Researcher: The target is a DUF4183 domain-containing protein from Bacillales: MRSNDYSKHSFCTNKCSCCRCHGQICPPIWLIDFLEEIQKSKNSPLKVETFQYYTISDGEKKVYTDDDELLYYGKVGIKDPNDISFTNLFINGILQPPAIFSFQKGILTLNSIDPPLEGTPIIVQFIKIVN

The starting antibody Fv, numbered sequentially along each chain, is: VH: QVQLVQSGAEVKKPGSSVKVSCKASGYTFTDYPINWVRQAPGQGLEWMGEIDPADDKTYYNEKFKAKATITADKSTSTAYMELSSLRSEDTAVYYCARPDVSSINAFAYWGQGTTVTVSS VL: DIQMTQSPSSLSASVGDRVTITCRASQDIKKILNWYQQKPGKAPKLLIYYASKLQSGVPSRFSGSGSGTDFTFTISSLQPEDIATYFCQQMYKRPATFGGGTKVEIK

Predicted complex (target, then binder):
């Protein structure tokens, strides 16, 4: 973001209609335009990057690695929690409570008592909020 | 109930194009990709490509990348496949298909198929 | 691309017979293999996914087994309505690929 050096007050631009109205001092057009862009940015939704790791339960294991990933939907890997804003786990399409899983880079652990039934899809959605 | 209803049969001349539609109902259209599969007469099945209607991201089988263009219209819940520069070997039945939540790596739902006949 | 080799290409059997179809992948596809039934003039119908999981509404006489590269589909007791062509399909990697099909007929 650029700010105007206001010590150069005499540089009210030729395009600043406020400077010509009734002798009033008004901000230059570039400053008005800049403030409008800030206002629009404050009202816009934040951008996100979404990554989805897909796997399928074997009915027994609760620890999943990058080697367990289904490659058809892409090779994403299990993200580092430090690089991610929040994470959703879906088992058979049903969103799971945060307490039932944990992860670190390359490793996902299910903390549930029983593993999902064999053949059950497991999807981890990693969401990164970006500037 | 999930349904995929395709457009009717087409008879085309070589060098022309055709656009096949696949109208989805009974579910949220943007939740699942739509896949296209062809079957030449007396032949097996070939996957042609897919589209994710949520973001319009497409993936093509390299064999069909120059032949087929896959699109989707969220407002009508309809996927399309356009075949360009038709030749006689493009004569086939074209299916749309999608996975299901419990079988994400299989095609649980299929359209009825659209027969495209290319003849001189 | 992963090639799927299906055998036999056709077979004839009597009602009540056990029918076995095999499918071989050119590389390891884990258990990401599906079986479809197709009757003339109809769309394929999913029977088996994840090598062995029975799709909802599919009779229990249909079964599948295998992992890695070698897979088997079985009809335990062939019925007249089972006359169809059967296809295996891998969906482990893009592009998804199908076997050549097995036409099953009644003697």
């Amino acid at each position: 973001m650029r700010s105007n050096d206001y010590s150069k007050h005499s540089f009210c631009t030729n395009k600043c209609s406020c400077c010509r109205c009734h002798g009033q001092i008004c901000p230059p057009i570039w400053l008005i335009d800049f403030l409008e862009e800030i206002q629009k940015s404050k009202n816009s939704p934040l951008k996100v990057e979404t990554f989805q790791y897909y796997t399928i339960s074997d009915g027994e294991k609760k620890v999943y690695t990058d080697d367990d990933e289904l490659l058809y939907y892409g090779k994403v890997g299990i993200k580092d929690p430090n690089d991610i804003s929040f994470t959703n786990l879906f088992i058979n399409g049903i969103l799971q409570p945060p307490a039932i899983f944990s992860f670190q880079k390359g490793i996902l652990t299910l903390n549930s008592i029983d593993p999902p039934l064999e053949g059950t899809p497991i999807i981890v959605q990693f969401i990164k909020i970006v500037n | 109930q999930v349904q995929l209803v395709q457009s009717g049969a087409e008879v085309k001349k070589p060098g022309s194009s055709v656009k096949v539609s696949c109208k989805a109902s009974g579910y949220t259209f943007t939740d699942y990709p739509i896949n296209w599969v062809r079957q030449a007469p007396g032949q097996g099945l070939e996957w042609m490509g897919e589209i994710d209607p949520a973001d319009d991201k497409t993936y093509y089988n390299e064999k069909f990348k120059a032949k087929a263009t896959i699109t989707a219209d969220k407002s009508t819940s309809t996927a399309y496949m356009e075949l360009s520069s038709l030749r006689s070997e493009d004569t086939a039945v074209y299916y749309c298909a999608r996975p299901d939540v419990s079988s994400i790596n299989a095609f649980a739902y299929w359209g009825q198929g659209t027969t495209v006949t290319v003849s001189s | 691309d992963i090639q799927m080799t299906q055998s036999p290409s056709s077979l004839s059997a009597s009602v009540g017979d056990r029918v076995t179809i095999t499918c071989r992948a050119s590389q390891d596809i884990k258990k990401i293999l599906n079986w479809y039934q197709q009757k003339p003039g109809k769309a394929p119908k999913l029977l088996i996914y994840y090598a062995s999981k029975l799709q909802s509404g599919v009779p229990s006489r249909f079964s599948g087994s295998g992992s890695g590269t070698d897979f088997t589909f079985t009809i335990s007791s062939l019925q007249p309505e089972d006359i169809a062509t059967y296809f295996c399909q891998q969906m482990y990697k893009r592009p998804a690929t199908f076997g050549g099909g097995t036409k099953v007929e009644i003697k």

Modeller: All structures and binding effects here are computed, not measured.

Researcher: Does light-chain Ile32Tyr enhance predicted affinity over the starting design?

Modeller: Yes, and it is kept. Isoleucine touches target Leu70, while tyrosine also reaches Ile56. The larger ring probably covers this hydrophobic patch better.

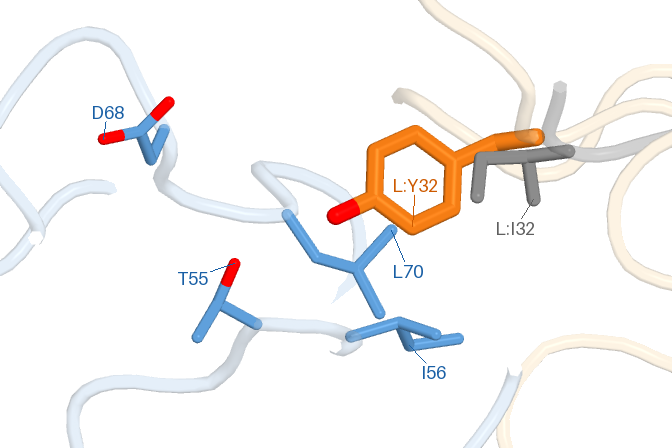
Light-chain Ile32Tyr near target Ile56 and Leu70, with the old side chain gray, the new orange and target residues blue. Throughout, dashed lines are the polar contacts of just the one model drawn; the text follows the consensus of the predictions, so the two can differ.

Researcher: Is the modelled binding worse after light-chain Lys30Arg, Tyr92His and Arg94Thr?

Modeller: Yes, far worse than the best design so far. Arg30 gains a salt bridge to target Asp68 but approaches the like-charged Lys61. His92 loses contact with target Leu70, and Thr94 loses a hydrogen bond to target Tyr72's backbone. Any could contribute.

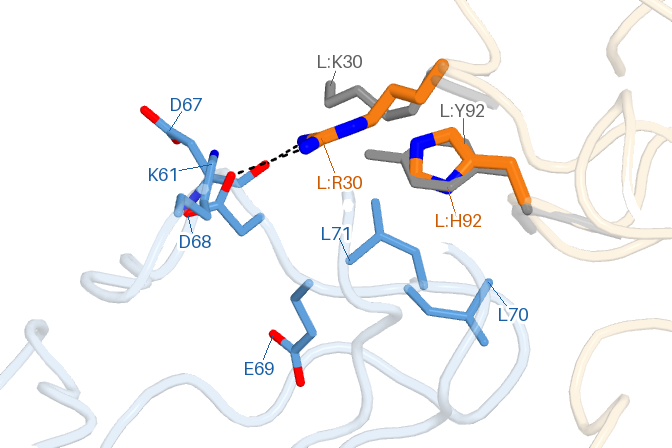
Light-chain Tyr92His and Lys30Arg near target Lys61, Asp68 and Leu70.

Researcher: Should light-chain Lys30Asn, Tyr32Asn and Tyr92Leu be considered a downgrade?

Modeller: Yes, a large predicted downgrade, with no reliable placement on the target. Removing both rings from target Leu70 may be responsible, but the new contacts are unknown.

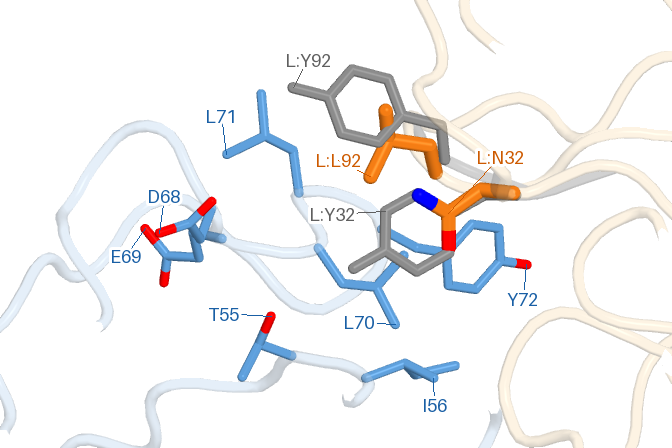
Light-chain Tyr92Leu and Tyr32Asn, overlaid on the earlier pose, near target Ile56, Leu70 and Leu71.

Researcher: What's the binding outcome of light-chain Lys93Met?

Modeller: A predicted improvement, which carries forward. Both side chains rest against target Leu71, but uncharged methionine plausibly suits that nonpolar neighbour better.

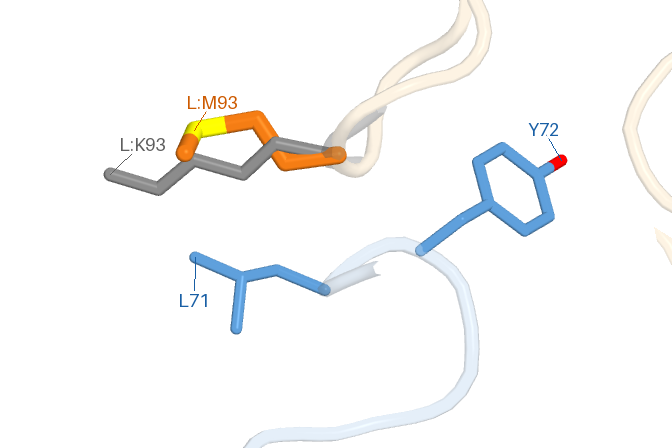
Light-chain Lys93Met near target Leu71 and Tyr72.

Researcher: Does heavy-chain Val101Glu with light-chain Tyr50Phe and Arg94Lys enhance affinity?

Modeller: No, predicted affinity is comparable, so none is kept. Phe50 trades a hydrogen bond to target Ile56's backbone for contact with Ser57. Lys94 preserves arginine's bond to target Tyr72, and position 101 stays peripheral.

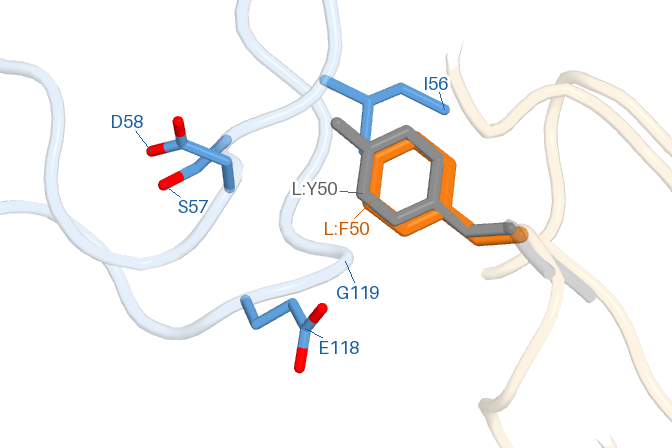
Light-chain Tyr50Phe near target Ile56, Ser57 and Glu118.

Researcher: Is the binder worse after light-chain Tyr50Phe alone?

Modeller: No, it is expected to bind about the same and is set aside. The ring still lies against target Ile56, Glu118 and Gly119, suggesting the hydroxyl is dispensable.

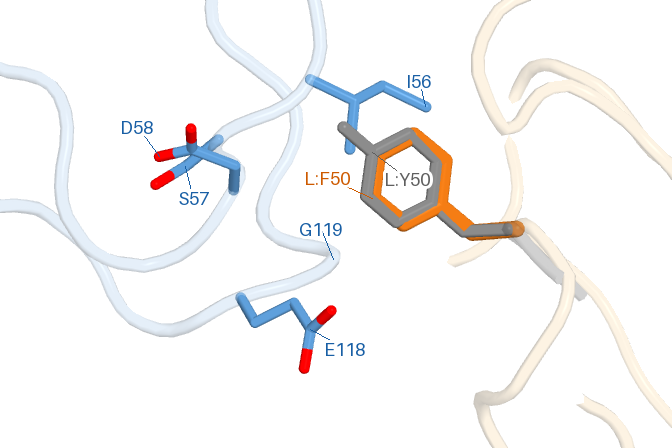
Light-chain Tyr50Phe near target Ile56, Glu118 and Gly119.

Researcher: Is heavy-chain Pro99Ile and Ser103Asn with light-chain Tyr50Phe a downgrade?

Modeller: No, a predicted upgrade, and all three stay. Tyr50Phe alone was neutral, which implicates one or both CDR-H3 mutations, perhaps together with it. Before and after, heavy-chain positions 99 and 103 only graze target Tyr73 and Pro121 respectively, so contacts don't explain the gain.

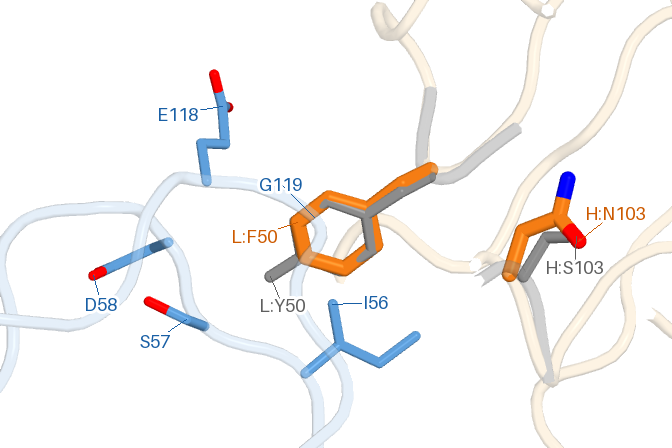
Light-chain Tyr50Phe and heavy-chain Ser103Asn, with target Ile56, Ser57 and Glu118.

Researcher: What comes of light-chain Tyr32Ile?

Modeller: A reduction in predicted binding, so tyrosine stays. Isoleucine still touches target Ile56 and Leu70 but cannot make tyrosine's hydrogen bond to the Ile56 backbone, which probably matters.

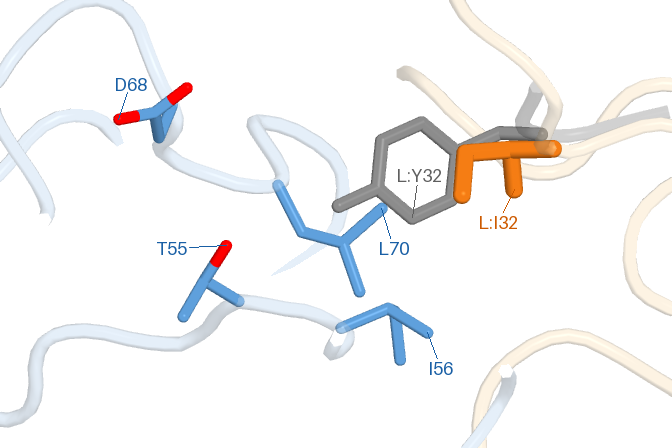
Light-chain Tyr32Ile near target Ile56 and Leu70.

Researcher: Does light-chain Met91Arg enhance affinity?

Modeller: No, computed affinity is comparable, and methionine remains. Arginine keeps the packing against target Tyr72 and adds a hydrogen bond, possibly offset by the cost of burying a charge.

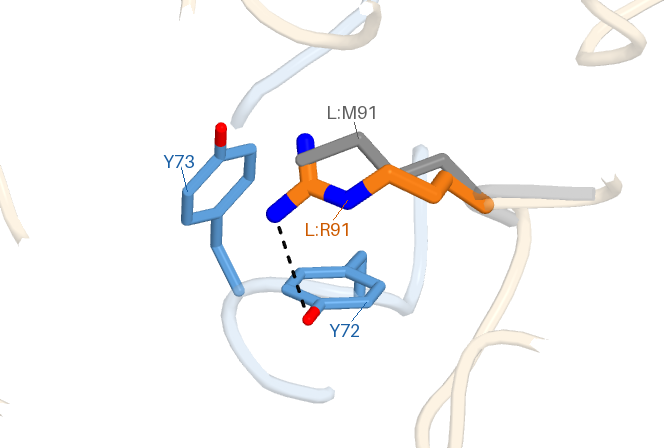
Light-chain Met91Arg near target Tyr72 and Tyr73.

Researcher: Is binding worse after heavy-chain Ile104Leu and light-chain Met91Tyr?

Modeller: Yes, it is predicted to be much worse. Leu104 shifts from target Leu70 toward Ile56 and Gly119 and loses the backbone hydrogen bond with Tyr73. Tyr91 still meets target Tyr72, though its bulk may crowd the site. The two effects can't be separated.

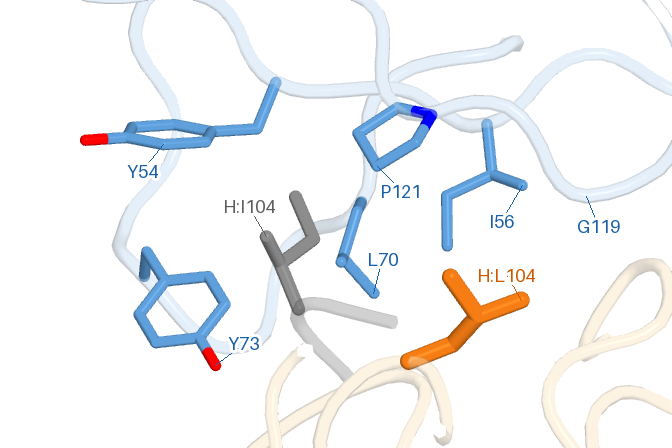
Heavy-chain Ile104Leu near target Ile56, Leu70, Tyr73 and Pro121.

Researcher: Would light-chain Tyr32Arg, Tyr92Glu and Ala96Pro count as a downgrade?

Modeller: No, essentially a lateral move in the predictions, and not adopted. Arg32 leaves target Ile56 but hydrogen-bonds to Thr55 and the Asp68 and Glu69 backbones. Glu92 loses tyrosine's packing while keeping its backbone bonds, and Pro96 sits more snugly against target Tyr72. Gains and losses may cancel.

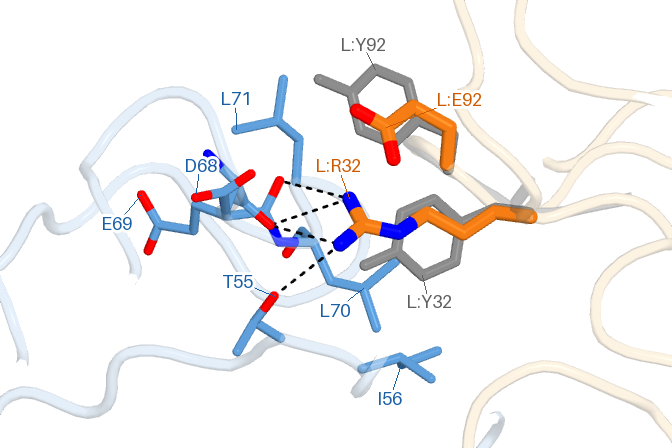
Light-chain Tyr32Arg and Tyr92Glu near target Thr55, Asp68, Glu69 and Leu70.

Researcher: What's the outcome of light-chain Arg94Gly?

Modeller: Predicted binding drops, so arginine is retained. Glycine gives up the packing against target Tyr72 and the hydrogen bond to its backbone, suggesting a long donor side chain helps here.

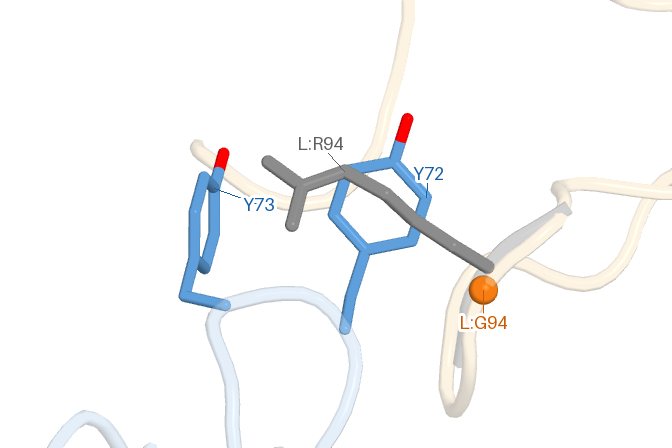
Light-chain Arg94Gly near target Tyr72 and Tyr73.

Researcher: Does heavy-chain Ser102Gly with light-chain Phe50Leu and Tyr92Lys enhance affinity?

Modeller: No, modelled affinity is greatly diminished. Leu50 keeps target Ile56 but loses Ser57, Glu118 and Gly119. Lys92 exchanges packing on target Leu70 for a bond to Asp67's backbone, and position 102 stays marginal. Lost ring coverage is a plausible cause, though not isolated.

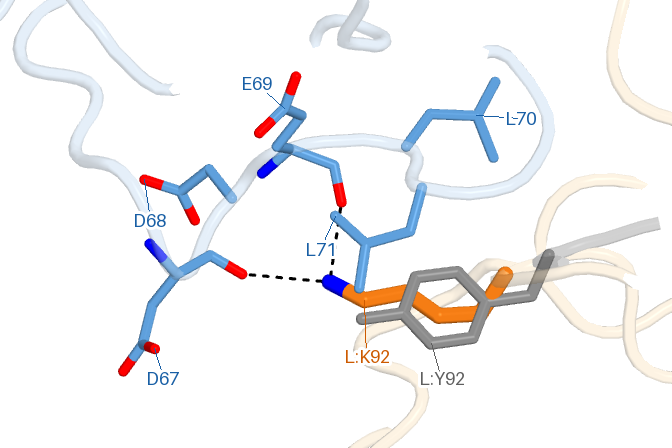
Light-chain Tyr92Lys near target Asp67, Leu70 and Leu71.

Researcher: Is it a worse binder after light-chain Tyr32Ile, Phe50Tyr and Pro95Ser?

Modeller: Yes, far worse by prediction. Ile32, already unfavorable alone, now loses target Ile56 altogether. Tyr50 keeps most of phenylalanine's packing and bonds to target Ser57's backbone. Position 95 makes no lasting contact either way, but losing proline might loosen CDR-L3.

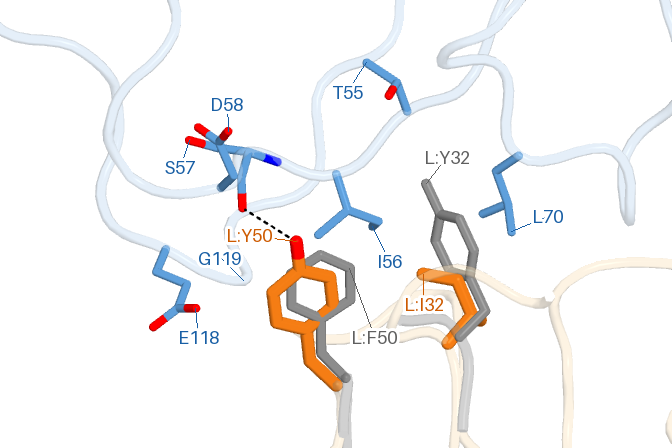
Light-chain Phe50Tyr and Tyr32Ile near target Ile56, Ser57 and Leu70.

Researcher: Should heavy-chain Val101Glu with light-chain Arg94Lys be considered a downgrade?

Modeller: No, a predicted upgrade, and both are kept. Lys94 holds target Tyr72 as arginine did, while Glu101 loses valine's faint contacts. Heavy-chain Ile104 gains target Tyr54 but loses Leu70. These shifts don't clearly explain the gain. The pair was neutral earlier alongside light-chain Tyr50Phe, so it may depend on heavy-chain Ile99 or Asn103.

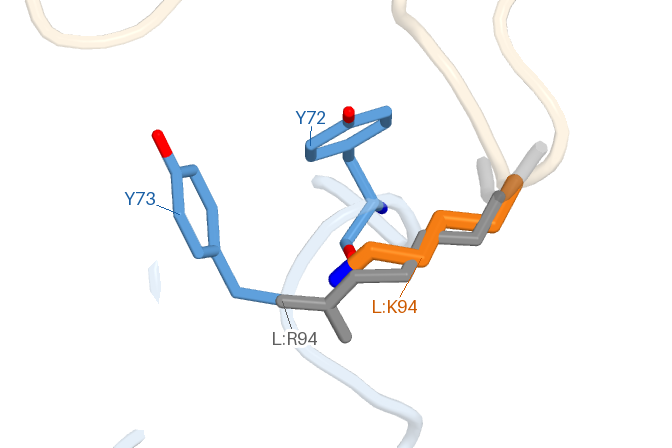
Light-chain Arg94Lys near target Tyr72 and Tyr73.

Researcher: Which design is best overall?

Modeller: That last one, with a confidently modelled interface and far better predicted binding than the start. It carries heavy-chain Pro99Ile, Val101Glu and Ser103Asn, and light-chain Ile32Tyr, Tyr50Phe, Lys93Met and Arg94Lys.

Its sequence is: VH: QVQLVQSGAEVKKPGSSVKVSCKASGYTFTDYPINWVRQAPGQGLEWMGEIDPADDKTYYNEKFKAKATITADKSTSTAYMELSSLRSEDTAVYYCARIDESNINAFAYWGQGTTVTVSS VL: DIQMTQSPSSLSASVGDRVTITCRASQDIKKYLNWYQQKPGKAPKLLIYFASKLQSGVPSRFSGSGSGTDFTFTISSLQPEDIATYFCQQMYMKPATFGGGTKVEIK

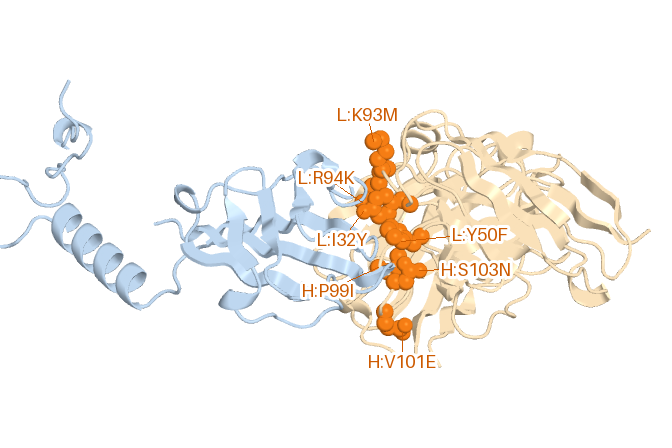
The final complex, with the target pale blue, the binder pale orange and mutated side chains as orange spheres.

Researcher: What does this target want from a binder?

Modeller: The predictions favor covering target Ile56 and the loop from Leu70 to Tyr73, with hydrogen bonds to their backbone. On the light chain, that means tyrosine at 32, an aromatic ring at 50, methionine over lysine at 93, and lysine or arginine at 94. Light-chain Tyr92 pairs backbone to backbone with target Leu71 and Tyr72, position 91 accepts methionine or arginine, and Lys31 forms a salt bridge with target Glu118. Heavy-chain Ile104 sits against target Tyr54 and Pro121, and nearby CDR-H3 residues seem to matter despite little contact.

On the light chain, the predictions disfavor isoleucine at 32 and glycine at 94. Light-chain Leu50 and Tyr91 and heavy-chain Leu104 are suspect, though seen only in combinations. An extra hydrogen bond or salt bridge does not by itself ensure a predicted gain.